# Fitting a minibinder to a cyanobacterial nucleotidyltransferase

How does a small protein hold on to a surface that is greasy in one place and charged in another? That is the problem posed by this site on a nucleotidyltransferase from Cyanobacteriota. A helix displays leucines and a methionine around flat, glycine-lined ground, while nearby strands set aromatic rings beside acidic side chains. A partner has to cover the hydrocarbon without leaving polar groups stranded. Every structure and every effect on binding described here is computed, not measured.

The target sequence: MKIDELLHEKREKILQIAQKHGAYNVRIFDLGVQDKPQLDEEVDFLVNLEPERSLLDQGGLLMELRDLLGCEVYVFTEAGLQEDYRDRVLKEAIPV

The starting minibinder, 64 residues long: SEEEEKKRLLLALIKSVVNRGLYPSVKDEFIEEISSLLGYSIDEIKEKFKEAEKEKEEEIKALQ

In silico complex, binder last:
Amino acid sequence: MKIDELLHEKREKILQIAQKHGAYNVRIFDLGVQDKPQLDEEVDFLVNLEPERSLLDQGGLLMELRDLLGCEVYVFTEAGLQEDYRDRVLKEAIPV
Amino acid sequence: SEEEEKKRLLLALIKSVVNRGLYPSVKDEFIEEISSLLGYSIDEIKEKFKEAEKEKEEEIKALQ
């Protein structure tokens, strides 16, 4: 199954897991130039976290999404984005 | 168990830094926050970083 189809199929569960961890405005993006084709099944999420949430919530969200999707997952907040790609990611990220 | 879940969480956060470069300018603050939240020592977290970095380097070499 293509990753786009998997994300569509699991959209409601993704949003439920995000809400559990205080995450909202759930988006996906392509980090870009990777020279590892076998890593094409990685998913990068961009979220906002409620103010009282911590790395425990961000990491917990990441782990549950990995379990749900069966592939490598990374979860970014806007503050965690490197300057090298921050503006591009903020422009290109699309809602789940 | 709760301890196994904490270890799983620790490794996942470390791999996010190593594999995606999350928080590169504030890595020391990131390590301190993990230490405070999960109760692992700074040295133990640093050793886990070294292990993850070595694993990534070995994976990259295997692709060559």

In the starting model, the binder's first helix lies across target L56, G59 and M63, and its R20 reaches the strands. A loop passes target G80 and Q82, and the second helix covers target L55 and L56. Each step makes one or more replacements in the binder and is compared with the baseline, the best design so far.

## Step 1: S16T and G21F

With S16T and G21F in place, predicted binding falls. On the first helix, threonine packs against target Y74, which serine only grazed. In the loop, F21 keeps glycine's backbone hydrogen bond to target Q82, but its ring finds no partner. Binder Y23 trades its contacts with target Q58 and G80 for Q82, which binder P24 no longer touches. The rearranged loop may be the cost, though either replacement could be responsible.

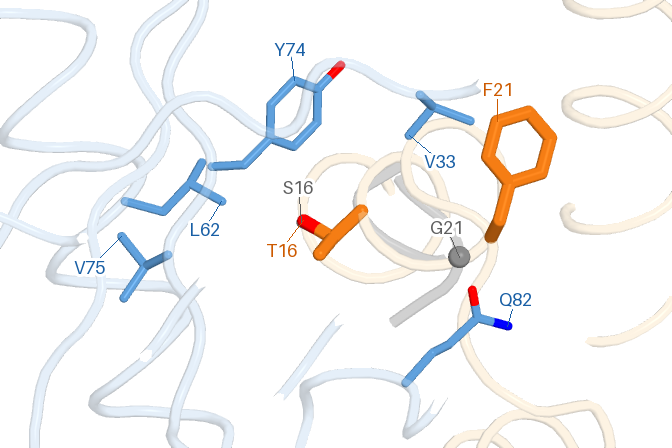
G21F and S16T near target Y74 and Q82, with old side chains in gray, new ones in orange and target residues in blue. In every panel, a dashed line is a polar contact in that particular model; a bond that most other predictions lack is treated as absent in the text.

## Step 2: I34K

With I34K, the binder is predicted to rank far below the baseline, and no reliable pose emerges. This second-helix isoleucine only brushes target L55, so lost contact explains little. It may support the binder's own hydrophobic core, where lysine's charge would be unwelcome.

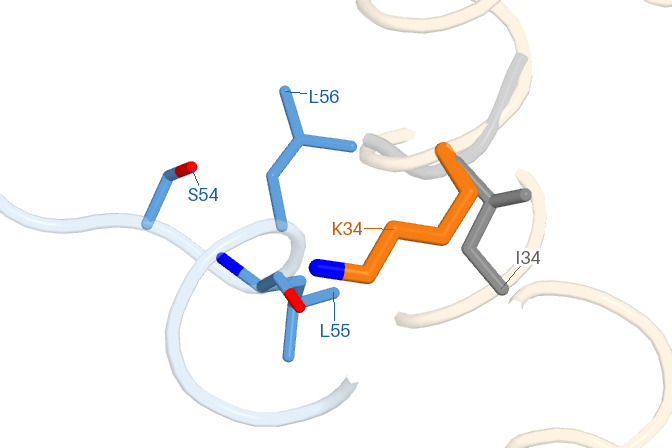
I34K, overlaid on the earlier pose, near target S54, L55 and L56.

## Step 3: L38P

Model output for L38P: severely impaired binding to the target. Leucine packs on target L56 from the second helix, whereas the proline variant cannot be placed with confidence. Proline lacks a backbone NH and may distort the helix as well as removing that contact.

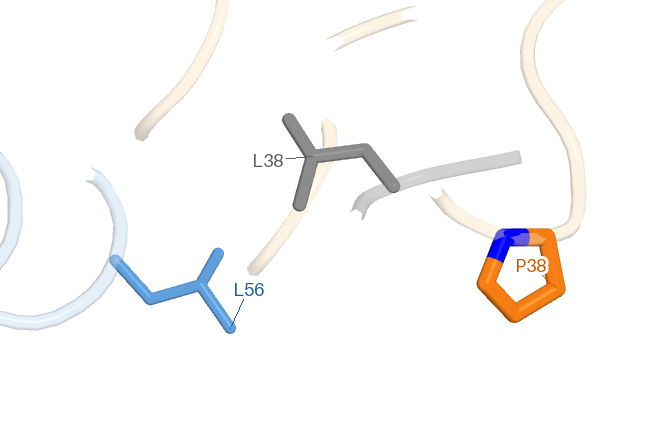
L38P, overlaid on the earlier pose, beside target L56.

## Step 4: R20V

With R20V in place, predicted binding falls sharply, leaving no dependable pose. From the first helix, arginine forms salt bridges with target E42 and D44, packs on Y74 and F76, and makes a backbone hydrogen bond to Y85. Its long stem and charged tip suit this aromatic, acidic patch. Valine presumably fails because it has neither reach nor charge.

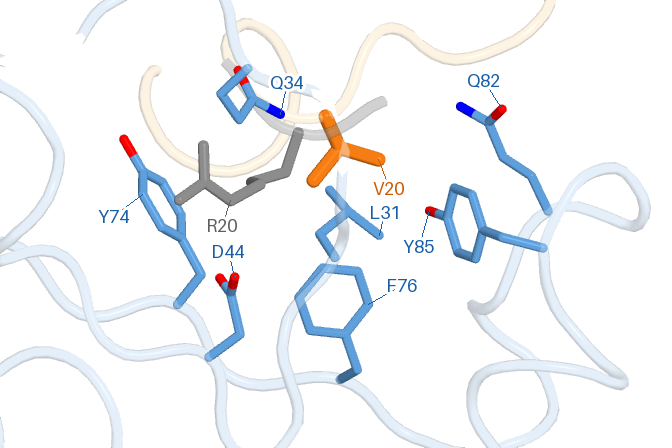
R20V, overlaid on the earlier pose, among target D44, Y74, F76 and Y85.

## Step 5: I60F

With I60F, the binder likely ranks alongside the baseline in predicted binding. This isoleucine in the binder's tail has no steady partner, while phenylalanine rests on target K36. A ring can lie along a lysine's hydrocarbon stem, but this peripheral contact seems to add little, and it is not kept.

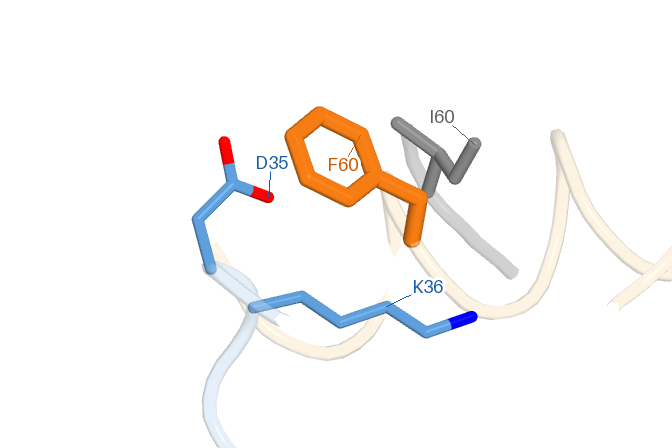
I60F near target D35 and K36.

## Step 6: F30L

The model's output for F30L is essentially unaltered binding. Both side chains pack on target L55 from the second helix, although binder L13 loses touch with target G59. Hydrophobic cover seems sufficient here, aromatic or not. The baseline retains F30.

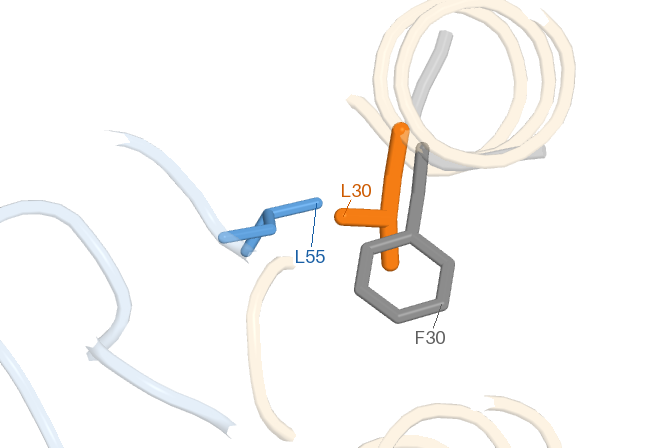
F30L beside target L55.

## Step 7: L9F and L37F

With L9F and L37F in place, predicted binding drops steeply. Binder L9, on the first helix, packs on target L56, G59 and M63, and binder L37, on the second, covers target S54, L55 and L56. The variant has no convincing pose. Larger rings may crowd this shared patch, but their effects cannot be separated.

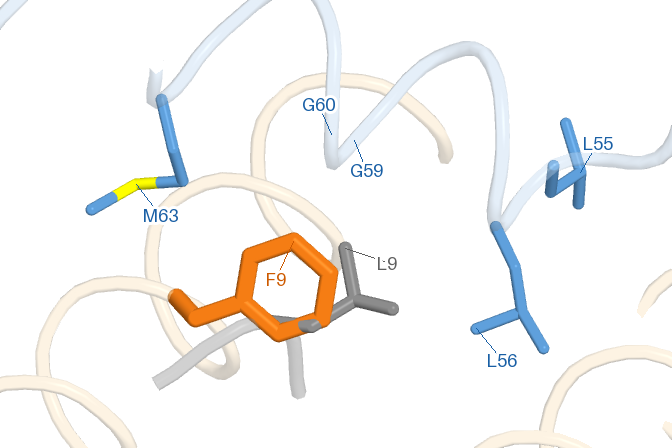
L9F near target L56, G59 and M63.

## Step 8: R8K

With R8K, the binder is expected to bind about as well as the baseline. Lysine preserves this first-helix position's packing on target M63 but loses arginine's salt bridge to target D67. That ion pair appears dispensable, perhaps because water competes for both charges. R8 stays.

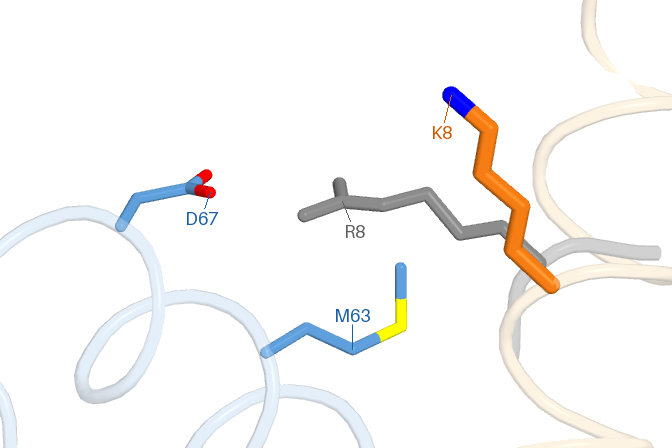
R8K near target M63 and D67.

## Step 9: L9D and L63F

Model output for L9D with L63F: improved binding to the target. Aspartate packs on target G59 and G60, giving up leucine's contacts with L56 and M63. In the tail, binder F63 packs on target L39, where leucine only skimmed target K36 and Q38.

The pose also shifts. Binder K6 meets target L56, and binder L10 covers target L55 and L56, while binder R8 loses its salt bridge and R20 its hydrogen bond to target Y85. Aspartate is an odd match for a nonpolar surface, so the gain may come from the new seating. Neither replacement can take sole credit, and both enter the baseline.

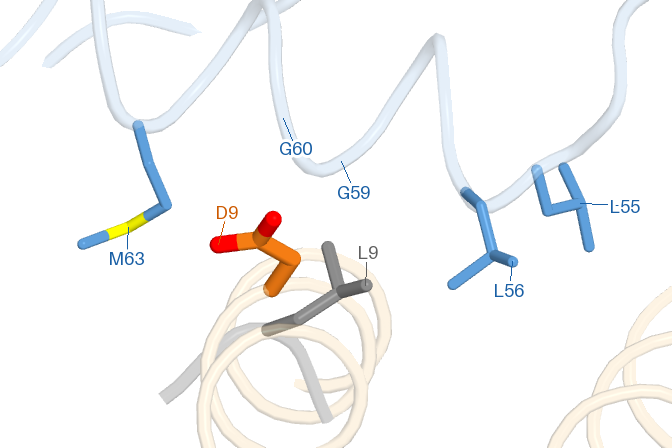
L9D near target L56, G59, G60 and M63.

## Step 10: L10A

With L10A in place, predicted binding falls a long way. Alanine loses the first-helix leucine's contacts with target L55 and L56, and binder L37 also slips off L55. New packing between binder L22 and target Y85 does not compensate. A methyl group is probably too short to cover the target's leucine pair.

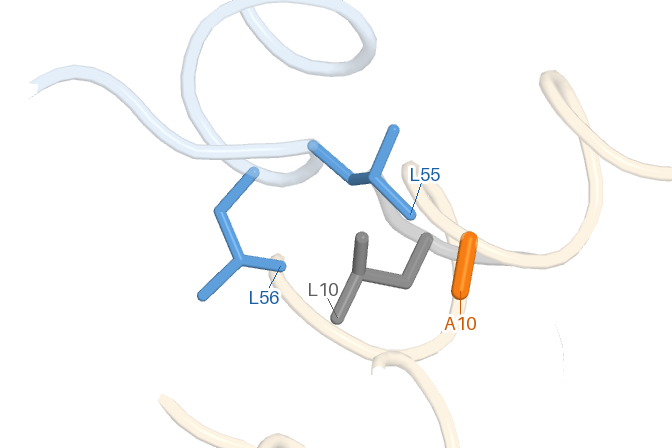
L10A beside target L55 and L56.

## Step 11: R8K, F30L and K56N

With R8K, F30L and K56N, the binder likely ranks far below the baseline, and its predicted placement becomes uncertain. Binder R8 and F30 pack on target M63 and L55 respectively, while binder K56, in the tail, has no stable contact. The first two replacements were each neutral, but in an earlier pose, so blaming K56N would be premature. The contacts leave this result unexplained.

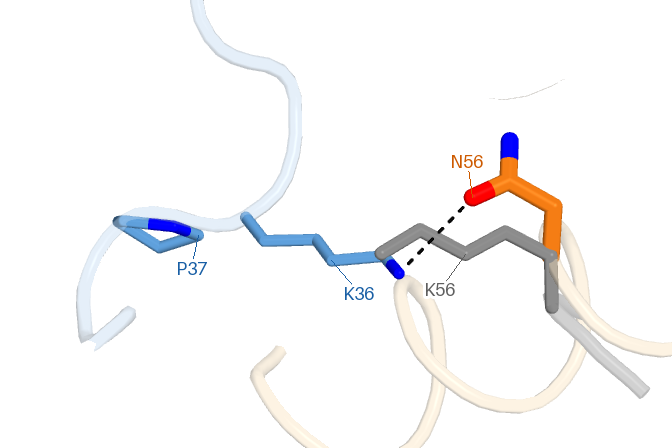
K56N near target K36 and P37.

## Step 12: L13H and V26G

For L13H with V26G, the model reports greatly impaired binding and no trustworthy pose. Binder L13 packs from the first helix on target L55, Q58 and G59, while V26, in the loop, hardly reaches target A79. Histidine may be too polar for that packing, or glycine may loosen the loop.

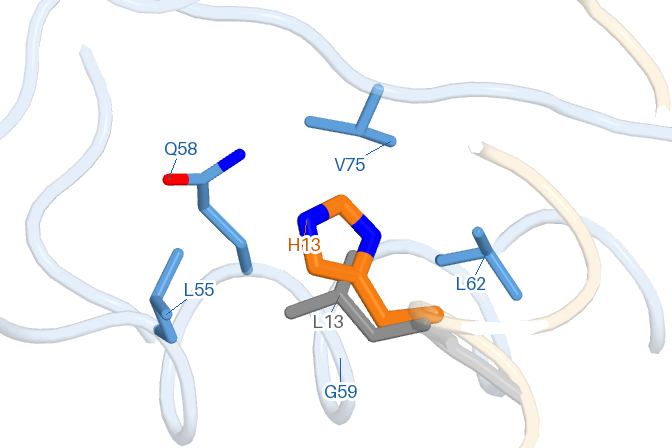
L13H near target L55, Q58 and G59.

## Step 13: L22F and E33F

With L22F and E33F in place, predicted binding plunges, and the pose is unresolved. In the baseline, the binder's loop residue L22 packs on target G80. Its second-helix E33 packs on target L55 and hydrogen-bonds to that residue's backbone. Phenylalanine cannot make this side-chain bond, though extra bulk at either position could also matter.

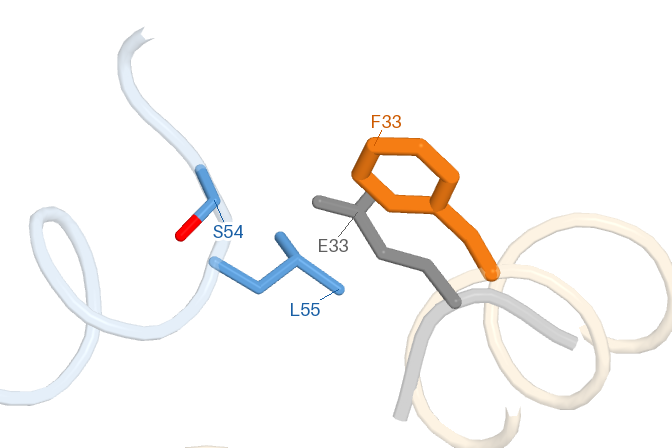
E33F, overlaid on the earlier pose, near target S54 and L55.

## Step 14: K6Y

With K6Y, the binder is predicted to rank far beneath the baseline. Lysine, early in the first helix, packs on target L56, and the tyrosine variant finds no settled pose. A flexible chain can lean on leucine while keeping its charge in water, which a rigid ring may be unable to imitate.

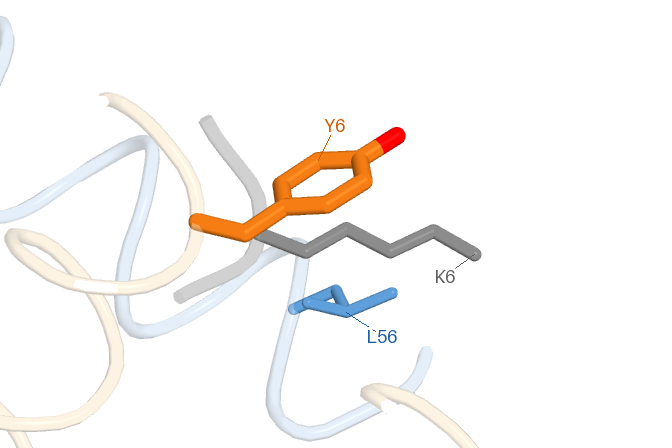
K6Y beside target L56.

## Step 15: S25H

Model output for S25H: greatly improved binding to the target. This loop serine has no lasting contact, whereas histidine packs on target Q82 and hydrogen-bonds to it. A flat, polar ring is a good chemical partner for glutamine's amide, and it apparently outweighs the lost contacts of binder L13 with target G59 and binder L37 with target S54. H25 joins the baseline.

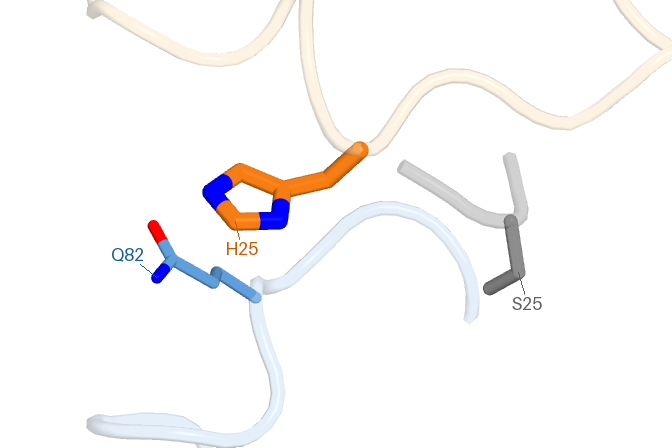
S25H beside target Q82, with the old binder overlaid on the new pose.

## Step 16: K6R, L13V and L22K

With K6R, L13V and L22K in place, predicted binding falls heavily, with no clear pose. Binder K6 packs on target L56, binder L13 on target L55 and Q58, and binder L22 now on target F76. Valine shortens one hydrophobic contact and lysine brings charge to another. Either could hurt, and so could the arginine.

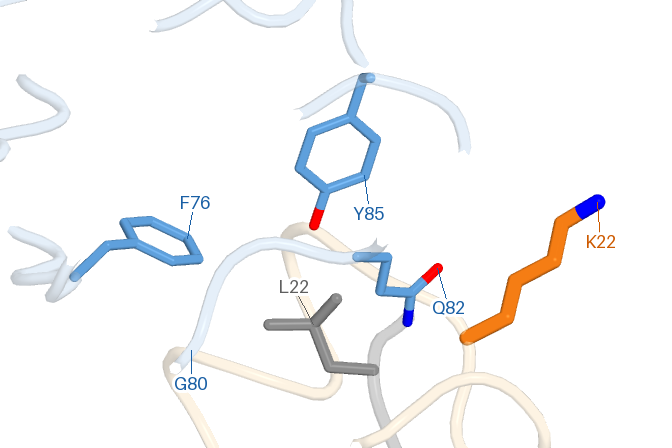
L22K near target F76, G80, Q82 and Y85.

## Step 17: K6A, A12T and R20L

With K6A, A12T and R20L, the binder is expected to rank far below the baseline and cannot be positioned reliably. Binder K6 and A12 touch target L56 and M63 respectively, while R20 packs on target L31, Y74 and F76 and pairs with E42 and D44. Leucine cannot form those salt bridges. This agrees with R20V, though the accompanying replacements may contribute.

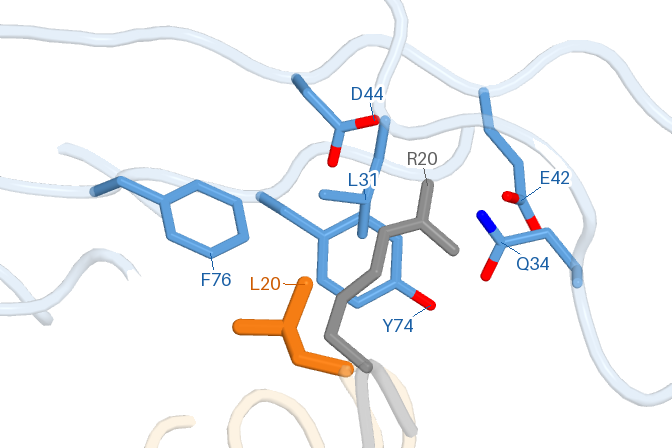
R20L, overlaid on the earlier pose, among target E42, D44, Y74 and F76.

## Step 18: D9I, A12P and K27T

For D9I, A12P and K27T together, the model gives improved binding. Isoleucine keeps aspartate's current contacts with target G59 and M63 and exchanges G60 for L56, a natural hydrophobic match. Proline, despite sitting in the first helix, packs on target M63 as alanine did. In the loop, where lysine had no steady partner, T27 hydrogen-bonds to the backbone of target A79, pairs backbone to backbone with G80, and packs on G80, L81 and Q82.

The pose shifts again. Binder P24 and H25 make backbone hydrogen bonds to target Q82, replacing histidine's earlier bond, and binder L22 meets target Y85. Binder R8 and N19 stop packing on target M63 and Y74. The more closely knit loop plausibly helps, but credit belongs to the set, and all three are carried forward.

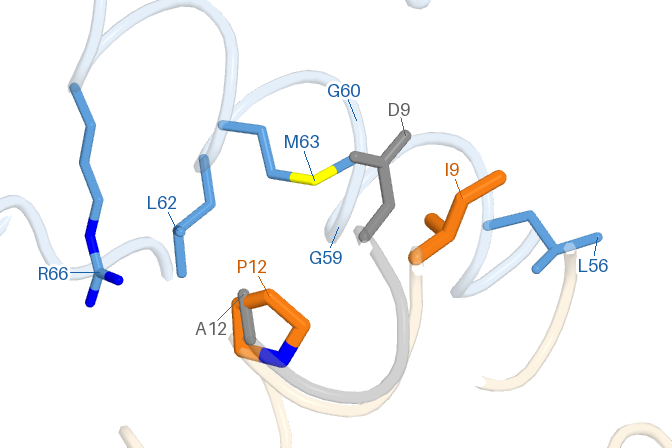
D9I and A12P near target L56, G59, G60 and M63.

## Step 19: V26I

With V26I in place, predicted binding stays level. Both loop residues make a backbone hydrogen bond to target Q82, so the extra carbon seems to have little to do. The baseline keeps valine.

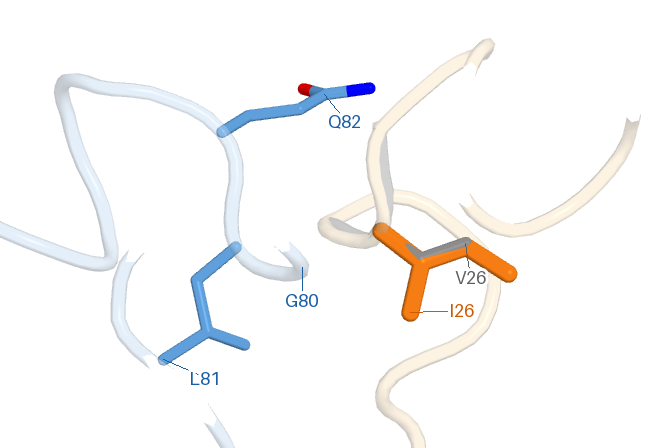
V26I near target G80, L81 and Q82.

## What this target wants

The best design is the one from step 18. It differs from the start by L9I, A12P, S25H, K27T and L63F, and is predicted to bind far better, with a confidently modelled interface.

Its sequence: SEEEEKKRILLPLIKSVVNRGLYPHVTDEFIEEISSLLGYSIDEIKEKFKEAEKEKEEEIKAFQ

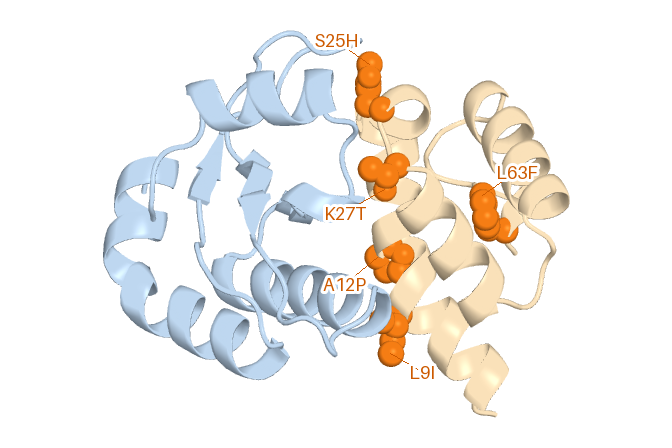
The final complex, with the target in pale blue, the binder in pale orange and side chains that differ from the start as orange spheres.

The predictions favor hydrophobic cover over target L55, L56, G59 and M63, supplied by binder I9, L10, P12, L13, F30, I34 and L37. Position 10 needs more reach than alanine offers, position 30 accepted leucine or phenylalanine in the starting pose, and position 9 has tolerated even aspartate. Binder K6 and E33 flank this patch, with E33 bonding to the target's backbone.

At the strands, the models favor arginine at binder position 20, pairing with target E42 and D44 while lying on Y74 and F76. Along target residues 79 to 82, they favor a loop that offers backbone hydrogen bonds, with histidine at binder position 25 and, less certainly, threonine at 27.

The clearest things to avoid, going by single replacements in the binder, are tyrosine at 6, alanine at 10, valine at 20, lysine at 34 and proline at 38. Peripheral contacts, such as those with target D67 or K36, make little predicted difference where tested.